# Interface mutations in a minibinder against a helix-turn-helix regulator

The target is a helix-turn-helix transcriptional regulator from Gammaproteobacteria.

Target sequence: MKRKLPPSVNLALRKVGQDIEVGRKRRRWTEDSMAERIGVTRKTYAKIEKGDPTVSWGAVAMALFALQMTDRLRGLADSQADEVGLFAEVEQLPKRVRLPMSKGGKEGGKKGDAQ

Starting binder: SEAERLLRAVDRLEREFREAWEAGGMDNDLLRDEALDGFETLRETIRRGEVDEAFHADMRFAFALARELIREARAAARRRAQ

The predicted pose of the binder on its target:
Amino acid sequence: MKRKLPPSVNLALRKVGQDIEVGRKRRRWTEDSMAERIGVTRKTYAKIEKGDPTVSWGAVAMALFALQMTDRLRGLADSQADEVGLFAEVEQLPKRVRLPMSKGGKEGGKKGDAQ
Amino acid sequence: SEAERLLRAVDRLEREFREAWEAGGMDNDLLRDEALDGFETLRETIRRGEVDEAFHADMRFAFALARELIREARAAARRRAQ
């Protein structure tokens, strides 16, 4: 069954698929390798690169994960954002609790008592 | 009329897109064809008189993305001229 989608949605999906393909090619990965990395068949992966609206949400998310783009995924429908892109600010938050040694660390770390 | 104005806007953007895509030597026929199909779907919807607020939103977003593609194609054309 094919669902008629608005032109803007169809075009956006094709563009995302194209950009996933570009990302894969820039890393010199084959379609087979990408499909293996993200746990789908090669046929399913080919649909992702075509922007096929019938692929699962999870498969697309895994493709973005392999390209190290999950932060963009988190930002798509952020209910607390005025605009898409608020997650760029989240990425810039201090990572003080990680590694307790998120660098500065010490931990630093923590909480700002070092300052 | 509004329909005539909208149809002219779609036609103008499609011409601009085709010219930019060709000048840029862009090598993505699937994306090109999807954009062209989108322009035709917009025209069909306008001709059916189904121009409501949802249509205006869809047209606005489709135009914005098409313009982004045009900018990318023009940037590619500039690189080819060098």
């Amino acid at each position: 069954m094919k669902r008629k989608l608005p032109p803007s949605v169809n075009l956006a999906l094709r563009k995302v698929g194209q950009d996933i393909e570009v990302g894969r090619k820039r890393r010199r990965w084959t379609e087979d390798s990408m499909a293996e990395r993200i746990g789908v068949t090669r046929k399913t992966y080919a649909k992702i690169e075509k922007g096929d609206p019938t692929v699962s949400w999870g498969a697309v998310a895994m493709a973005l994960f392999a390209l190290q783009m999950t932060d963009r995924l988190r930002g798509l429908a952020d209910s607390q954002a005025d605009e898409v892109g608020l997650f760029a600010e989240v990425e810039q938050l201090p990572k003080r609790v990680r590694l307790p040694m998120s660098k500065g660390g010490k931990e630093g770390g923590k909480k700002g008592d070092a300052q | 009329s509004e329909a005539e104005r909208l149809l002219r806007a779609v036609d103008r953007l499609e011409r601009e897109f085709r010219e930019a895509w060709e000048a840029g030597g862009m090598d993505n026929d699937l994306l090109r064809d999807e954009a062209l199909d989108g322009f035709e779907t917009l025209r069909e919807t306008i001709r059916r008189g189904e121009v409501d607020e949802a249509f205006h939103a869809d047209m606005r977003f489709a135009f914005a993305l098409a313009r982004e593609l045009i900018r990318e194609a023009r940037a590619a054309a500039r690189r080819r001229a060098q």

All structures and binding outcomes here are computed predictions, not measurements.

## The helices facing target residues P6 to K15

The first candidate makes the mutation D58V in the starting binder, our initial reference. D58, on binder helix 3, rests against target P6 and hydrogen bonds to the backbone and side chain of target S8. The predicted effect on binding is negative. The model finds no reliable bound arrangement, plausibly because a valine side chain cannot accept hydrogen bonds.

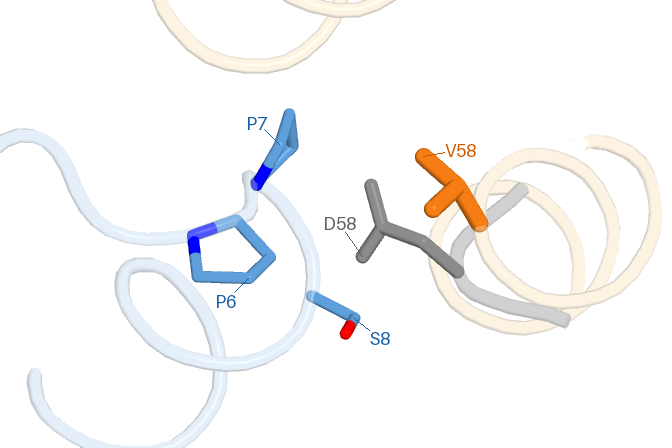
D58V overlaid on the reference pose, with the old side chain in gray, the new one in orange and target P6, P7 and S8 in blue. In every panel, a dashed line is a polar contact in that particular model; the text goes by what most predictions agree on, which may be fewer bonds.

L31F+E34I changes binder helix 2, where L31 lies against target R14 and K15, while E34 contacts target N10 and L11 and forms a salt bridge with R14. Introduced into this binder, the pair is a predicted setback for binding. No dependable complex emerges. The lost charge or the bulkier ring could be responsible.

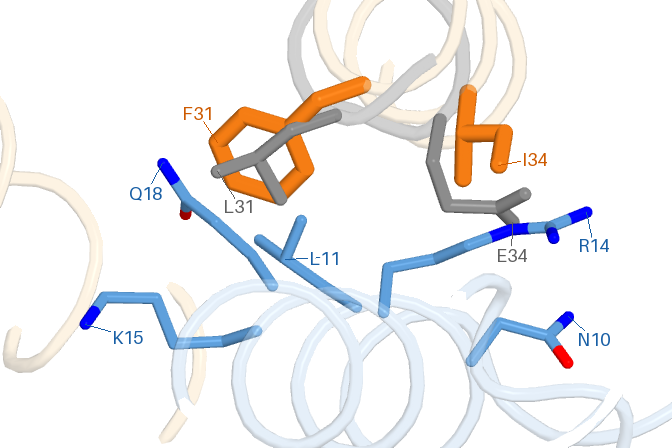
L31F+E34I overlaid on the reference pose, with target N10, L11, R14, K15 and Q18.

L30Q+D58L replaces a leucine touching target R14 and K50, along with the aspartate that bonds to target S8. Predicted binding after these mutations is reduced. The binder's placement is uncertain. Losing the S8 bonds would fit the valine result, though L30Q may contribute.

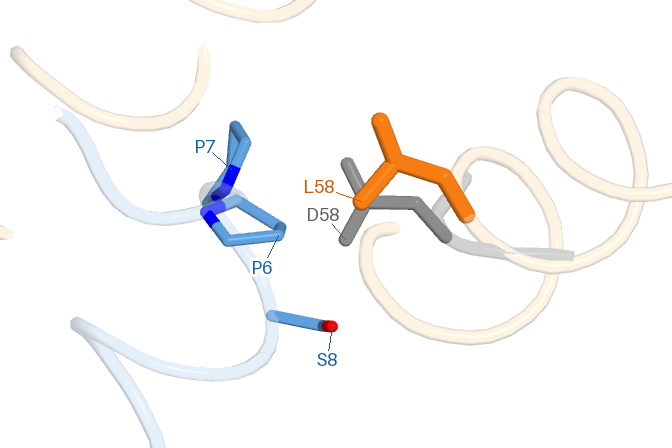
D58L overlaid on the reference pose, with target P6, P7 and S8.

E34R reverses the charge of the binder residue paired with target R14. It leaves the modelled hold on the target looser than the reference's. There is no trustworthy structure to inspect, but an attraction to R14 has probably become a repulsion.

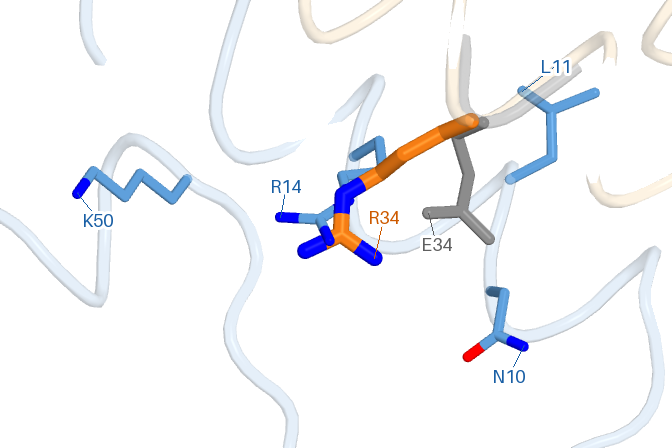
E34R overlaid on the reference pose, with target N10, L11, R14 and K50.

D58N swaps the acid beside target P6 and S8 for an amide of nearly the same shape. Computed scoring against the target places it below the reference. Its binding geometry is unresolved. Asparagine can still hydrogen bond, so the carboxylate itself seems to matter. S8 lies at the start of a target helix, where exposed backbone NH groups tend to favor a negative partner.

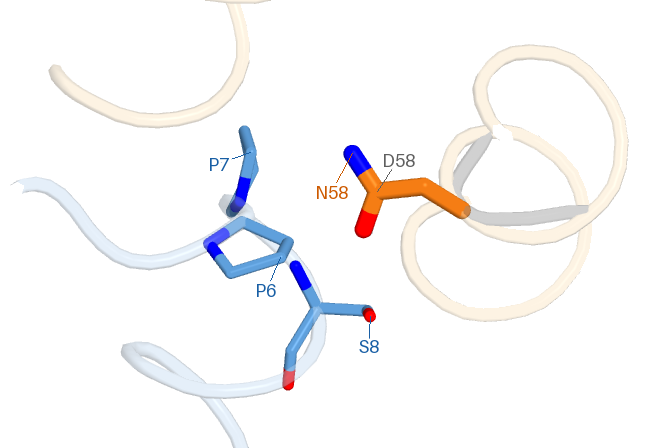
D58N overlaid on the reference pose, with target P6, P7 and S8.

L42A shortens a side chain on binder helix 2 that leans on target P7. The expected effect on binding is negative. The model cannot place this candidate with confidence. Alanine is probably too short to cover the proline ring, and it may also support the binder's own fold less well.

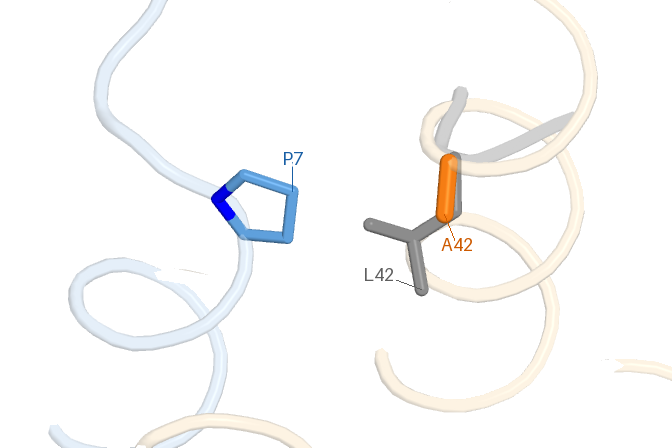
L42A beside target P7.

D58I puts a branched hydrocarbon in place of the aspartate that meets target P6 and S8. In this binder, it is a setback for predicted binding. Again no clear docking results. Like valine, leucine and asparagine, isoleucine lacks the charged acceptor that this helix end appears to prefer.

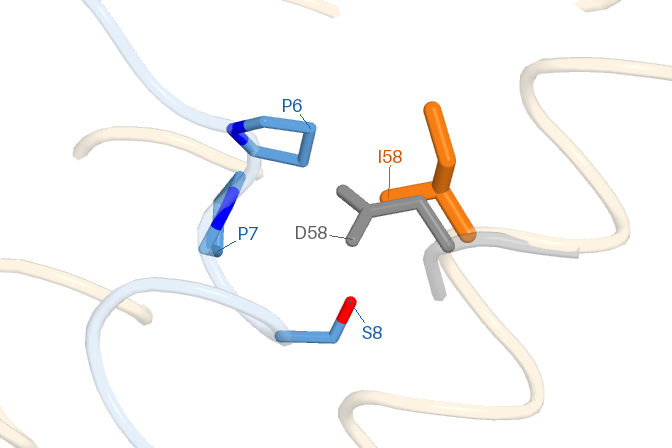
D58I overlaid on the reference pose, with target P6, P7 and S8.

G38Y adds a large ring to binder helix 2, where glycine only grazes target P7. Modelled binding after the mutation is reduced. No convincing complex is found. The glycine may leave room for the target to approach, which tyrosine would take away.

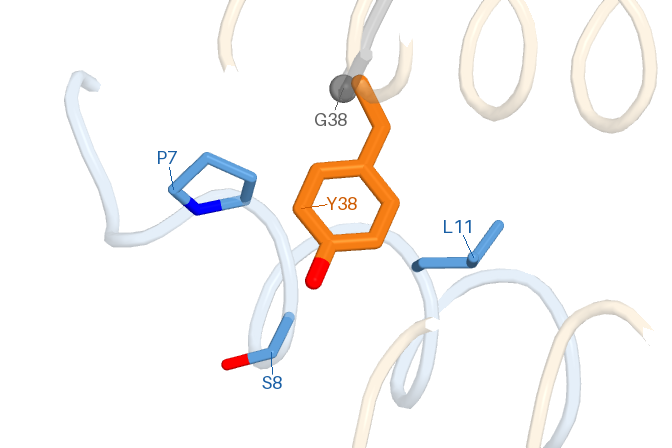
G38Y with target P7, S8 and L11.

L31R puts a positive charge where the binder's leucine lies along target R14 and K15. It leaves the binder's predicted grip looser. The new contacts cannot be read reliably. Leucine can pack against the hydrocarbon stems of these basic residues, whereas arginine is likely repelled by their tips.

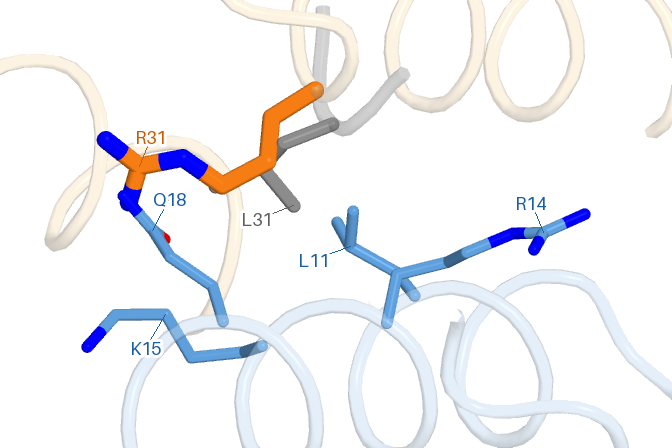
L31R overlaid on the reference pose, with target L11, R14, K15 and Q18.

## Around target P7, S8 and L11

F61A removes a ring from binder helix 3 that makes only glancing contact with target S8. Computed scoring places it far above the reference, which is still the starting binder. A61 also just brushes S8, so its contacts do not explain the gain. Perhaps the ring hinders the seating of neighboring side chains. This candidate becomes the reference.

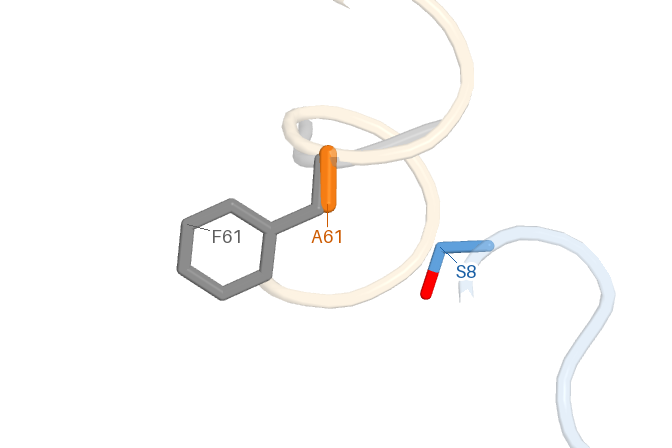
F61A beside target S8.

E34D+L69V shortens two binder side chains. In the new reference, E34 forms salt bridges with target K2 and R14 and touches N10 and L11, while binder L69, on helix 3, contacts target L11 and K15. The predicted effect on binding is strongly negative. The model settles on no reliable arrangement. Both mutations preserve chemical character, which suggests that reach matters at one or both positions.

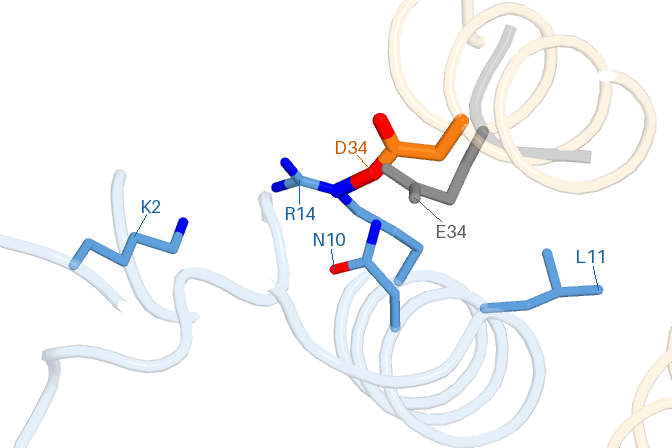
E34D with target K2, N10, L11 and R14.

In T41E+A66V, the old threonine on binder helix 2 sits against target P7, and the alanine on helix 3 scarcely reaches target L11. Introduced together, the mutations improve predicted binding. E41 keeps the P7 contact and adds a salt bridge to target K4, while V66 remains marginal to L11. The bridge is a plausible cause, but neither mutation is tested alone. Both join F61A in the reference.

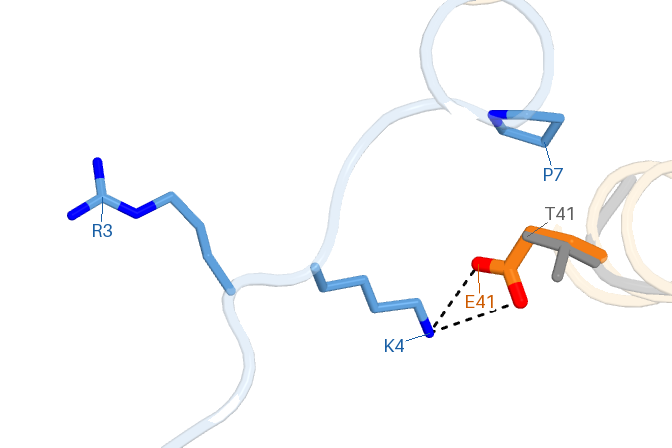
T41E with target R3, K4 and P7.

L31N places a small polar residue where the binder's leucine meets target R14 and K15. Expected binding after this change is greatly reduced. No dependable pose is available. Since a neutral replacement also loses, repulsion is probably only part of the L31R result, and the position seems to need leucine's nonpolar surface.

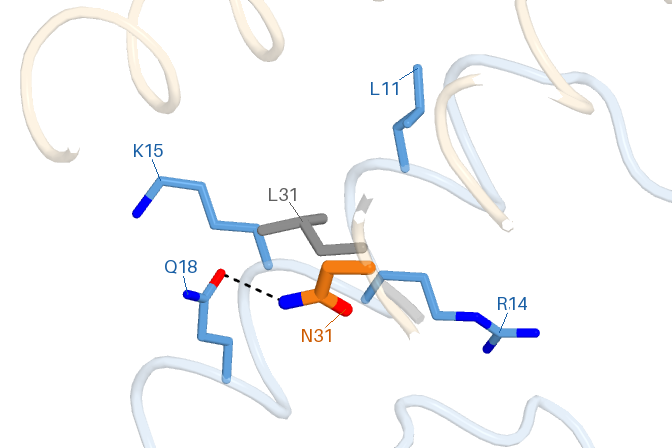
L31N with target L11, R14, K15 and Q18.

A62F enlarges a residue on binder helix 3 that touches target S8. It leaves the modelled hold tighter than the reference's. F62 keeps S8 and also reaches target P7 and L11, probably filling space over a nonpolar patch. A ring is thus favored at 62 and disfavored at 61, which makes sense given that consecutive helix residues point in different directions. A62F is carried forward.

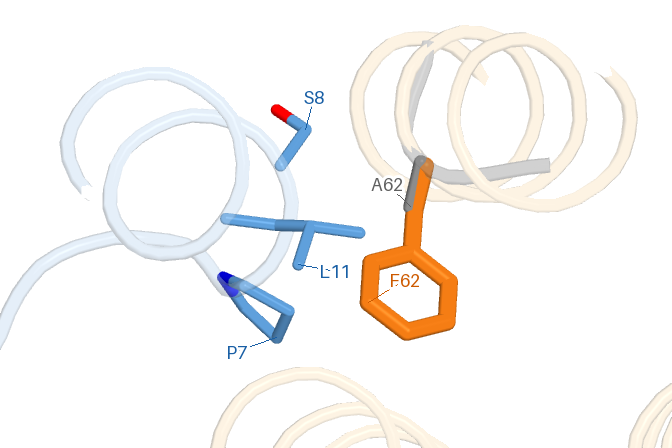
A62F with target P7, S8 and L11.

## The rim of the interface

F55W enlarges a ring on binder helix 3 that has no consistent contact with the target. Computed scoring puts it about level with the reference. W55 makes no lasting contact either, which likely explains the tie. Elsewhere, binder N28 loses its hydrogen bond to target Q18 and binder L30 comes off target R14, at no evident cost. The reference keeps F55.

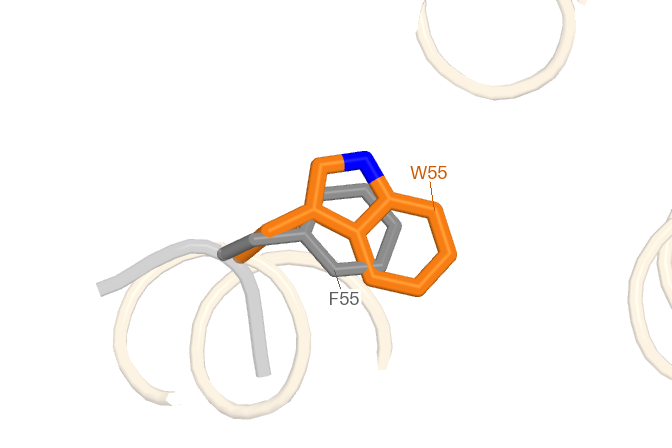
F55W, with no target residue near enough to be drawn.

E72S removes the salt bridge between binder helix 3 and target K15. The predicted effect on binding is neutral. S72 does not engage the target steadily, so the bridge appears to be worth little, as is common for charge pairs exposed to water. The reference keeps E72.

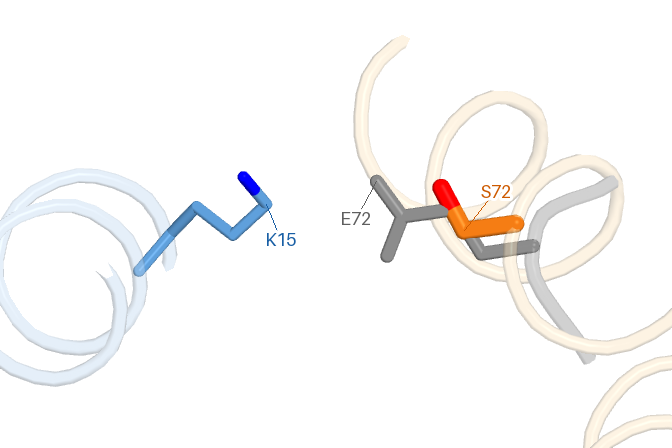
E72S beside target K15.

N28D+V66F changes a binder loop residue that touches and hydrogen bonds to target Q18, along with the valine that skims target L11. In this binder, the pair is a large setback for predicted binding. D28 forms a salt bridge with target R14 but sits near the like charge of target E21, and F66 still hardly meets L11. Meanwhile, binder E34 loses its bridge to R14, and binder L31 and A35 lose their packing on target K15 and L11, respectively. D28 may draw R14 away from E34, or the new ring may shift the helices; this candidate cannot separate the two.

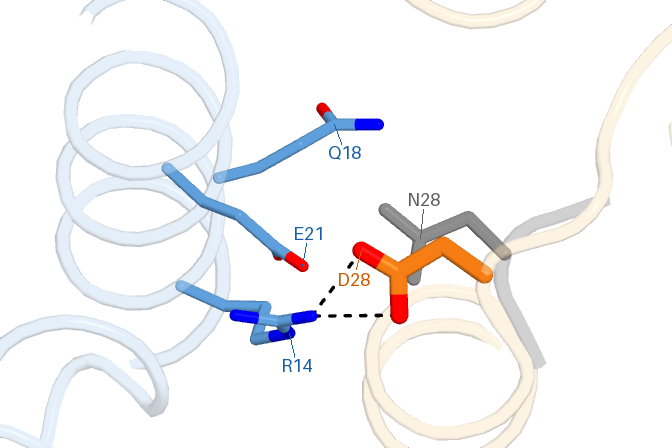
N28D with target R14, Q18 and E21.

## The interface as a whole

The best candidate overall is T41E+F61A+A62F+A66V, which is predicted to bind far better than the start and has a confidently modelled interface.

Its sequence: SEAERLLRAVDRLEREFREAWEAGGMDNDLLRDEALDGFEELRETIRRGEVDEAFHADMRAFFALVRELIREARAAARRRAQ

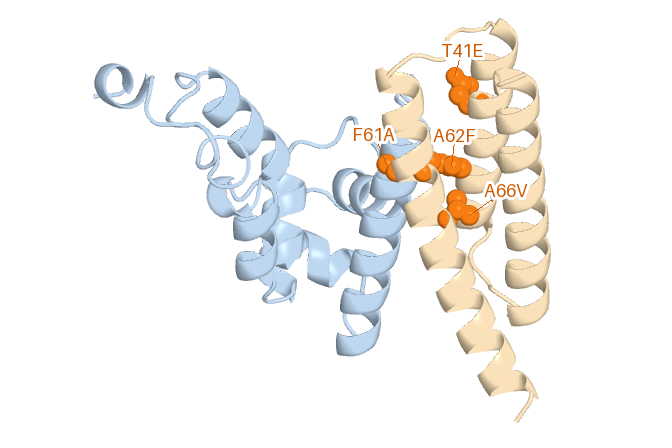
The whole final complex, with the target in pale blue, the binder in pale orange and side chains that differ from the start as orange spheres.

The predictions favor a binder that covers target P7 and L11 with nonpolar side chains. Binder L42 and F62 have direct support from single mutations, while A35, L65 and L69 complete that surface in the model. At one end of the patch, they favor aspartate at binder position 58 to hydrogen bond with target S8. At the other, they favor leucine at 31 against the stems of target R14 and K15.

Around this core, the predictions favor acidic binder residues that can reach the target's basic ones: E34 to K2 and R14, and probably E41 to K4. Binder D37 also pairs with target K2, though it is untested, and the bridge from binder E72 looks dispensable.

On the binder, the predictions argue against bulky rings at 38 and 61, a positive charge at 34, polar or basic residues at 31, trimming 42 to alanine, and replacing D58, even with asparagine. They also disfavor the pairs E34D+L69V and N28D+V66F, the second showing that a new salt bridge can come with the loss of established contacts.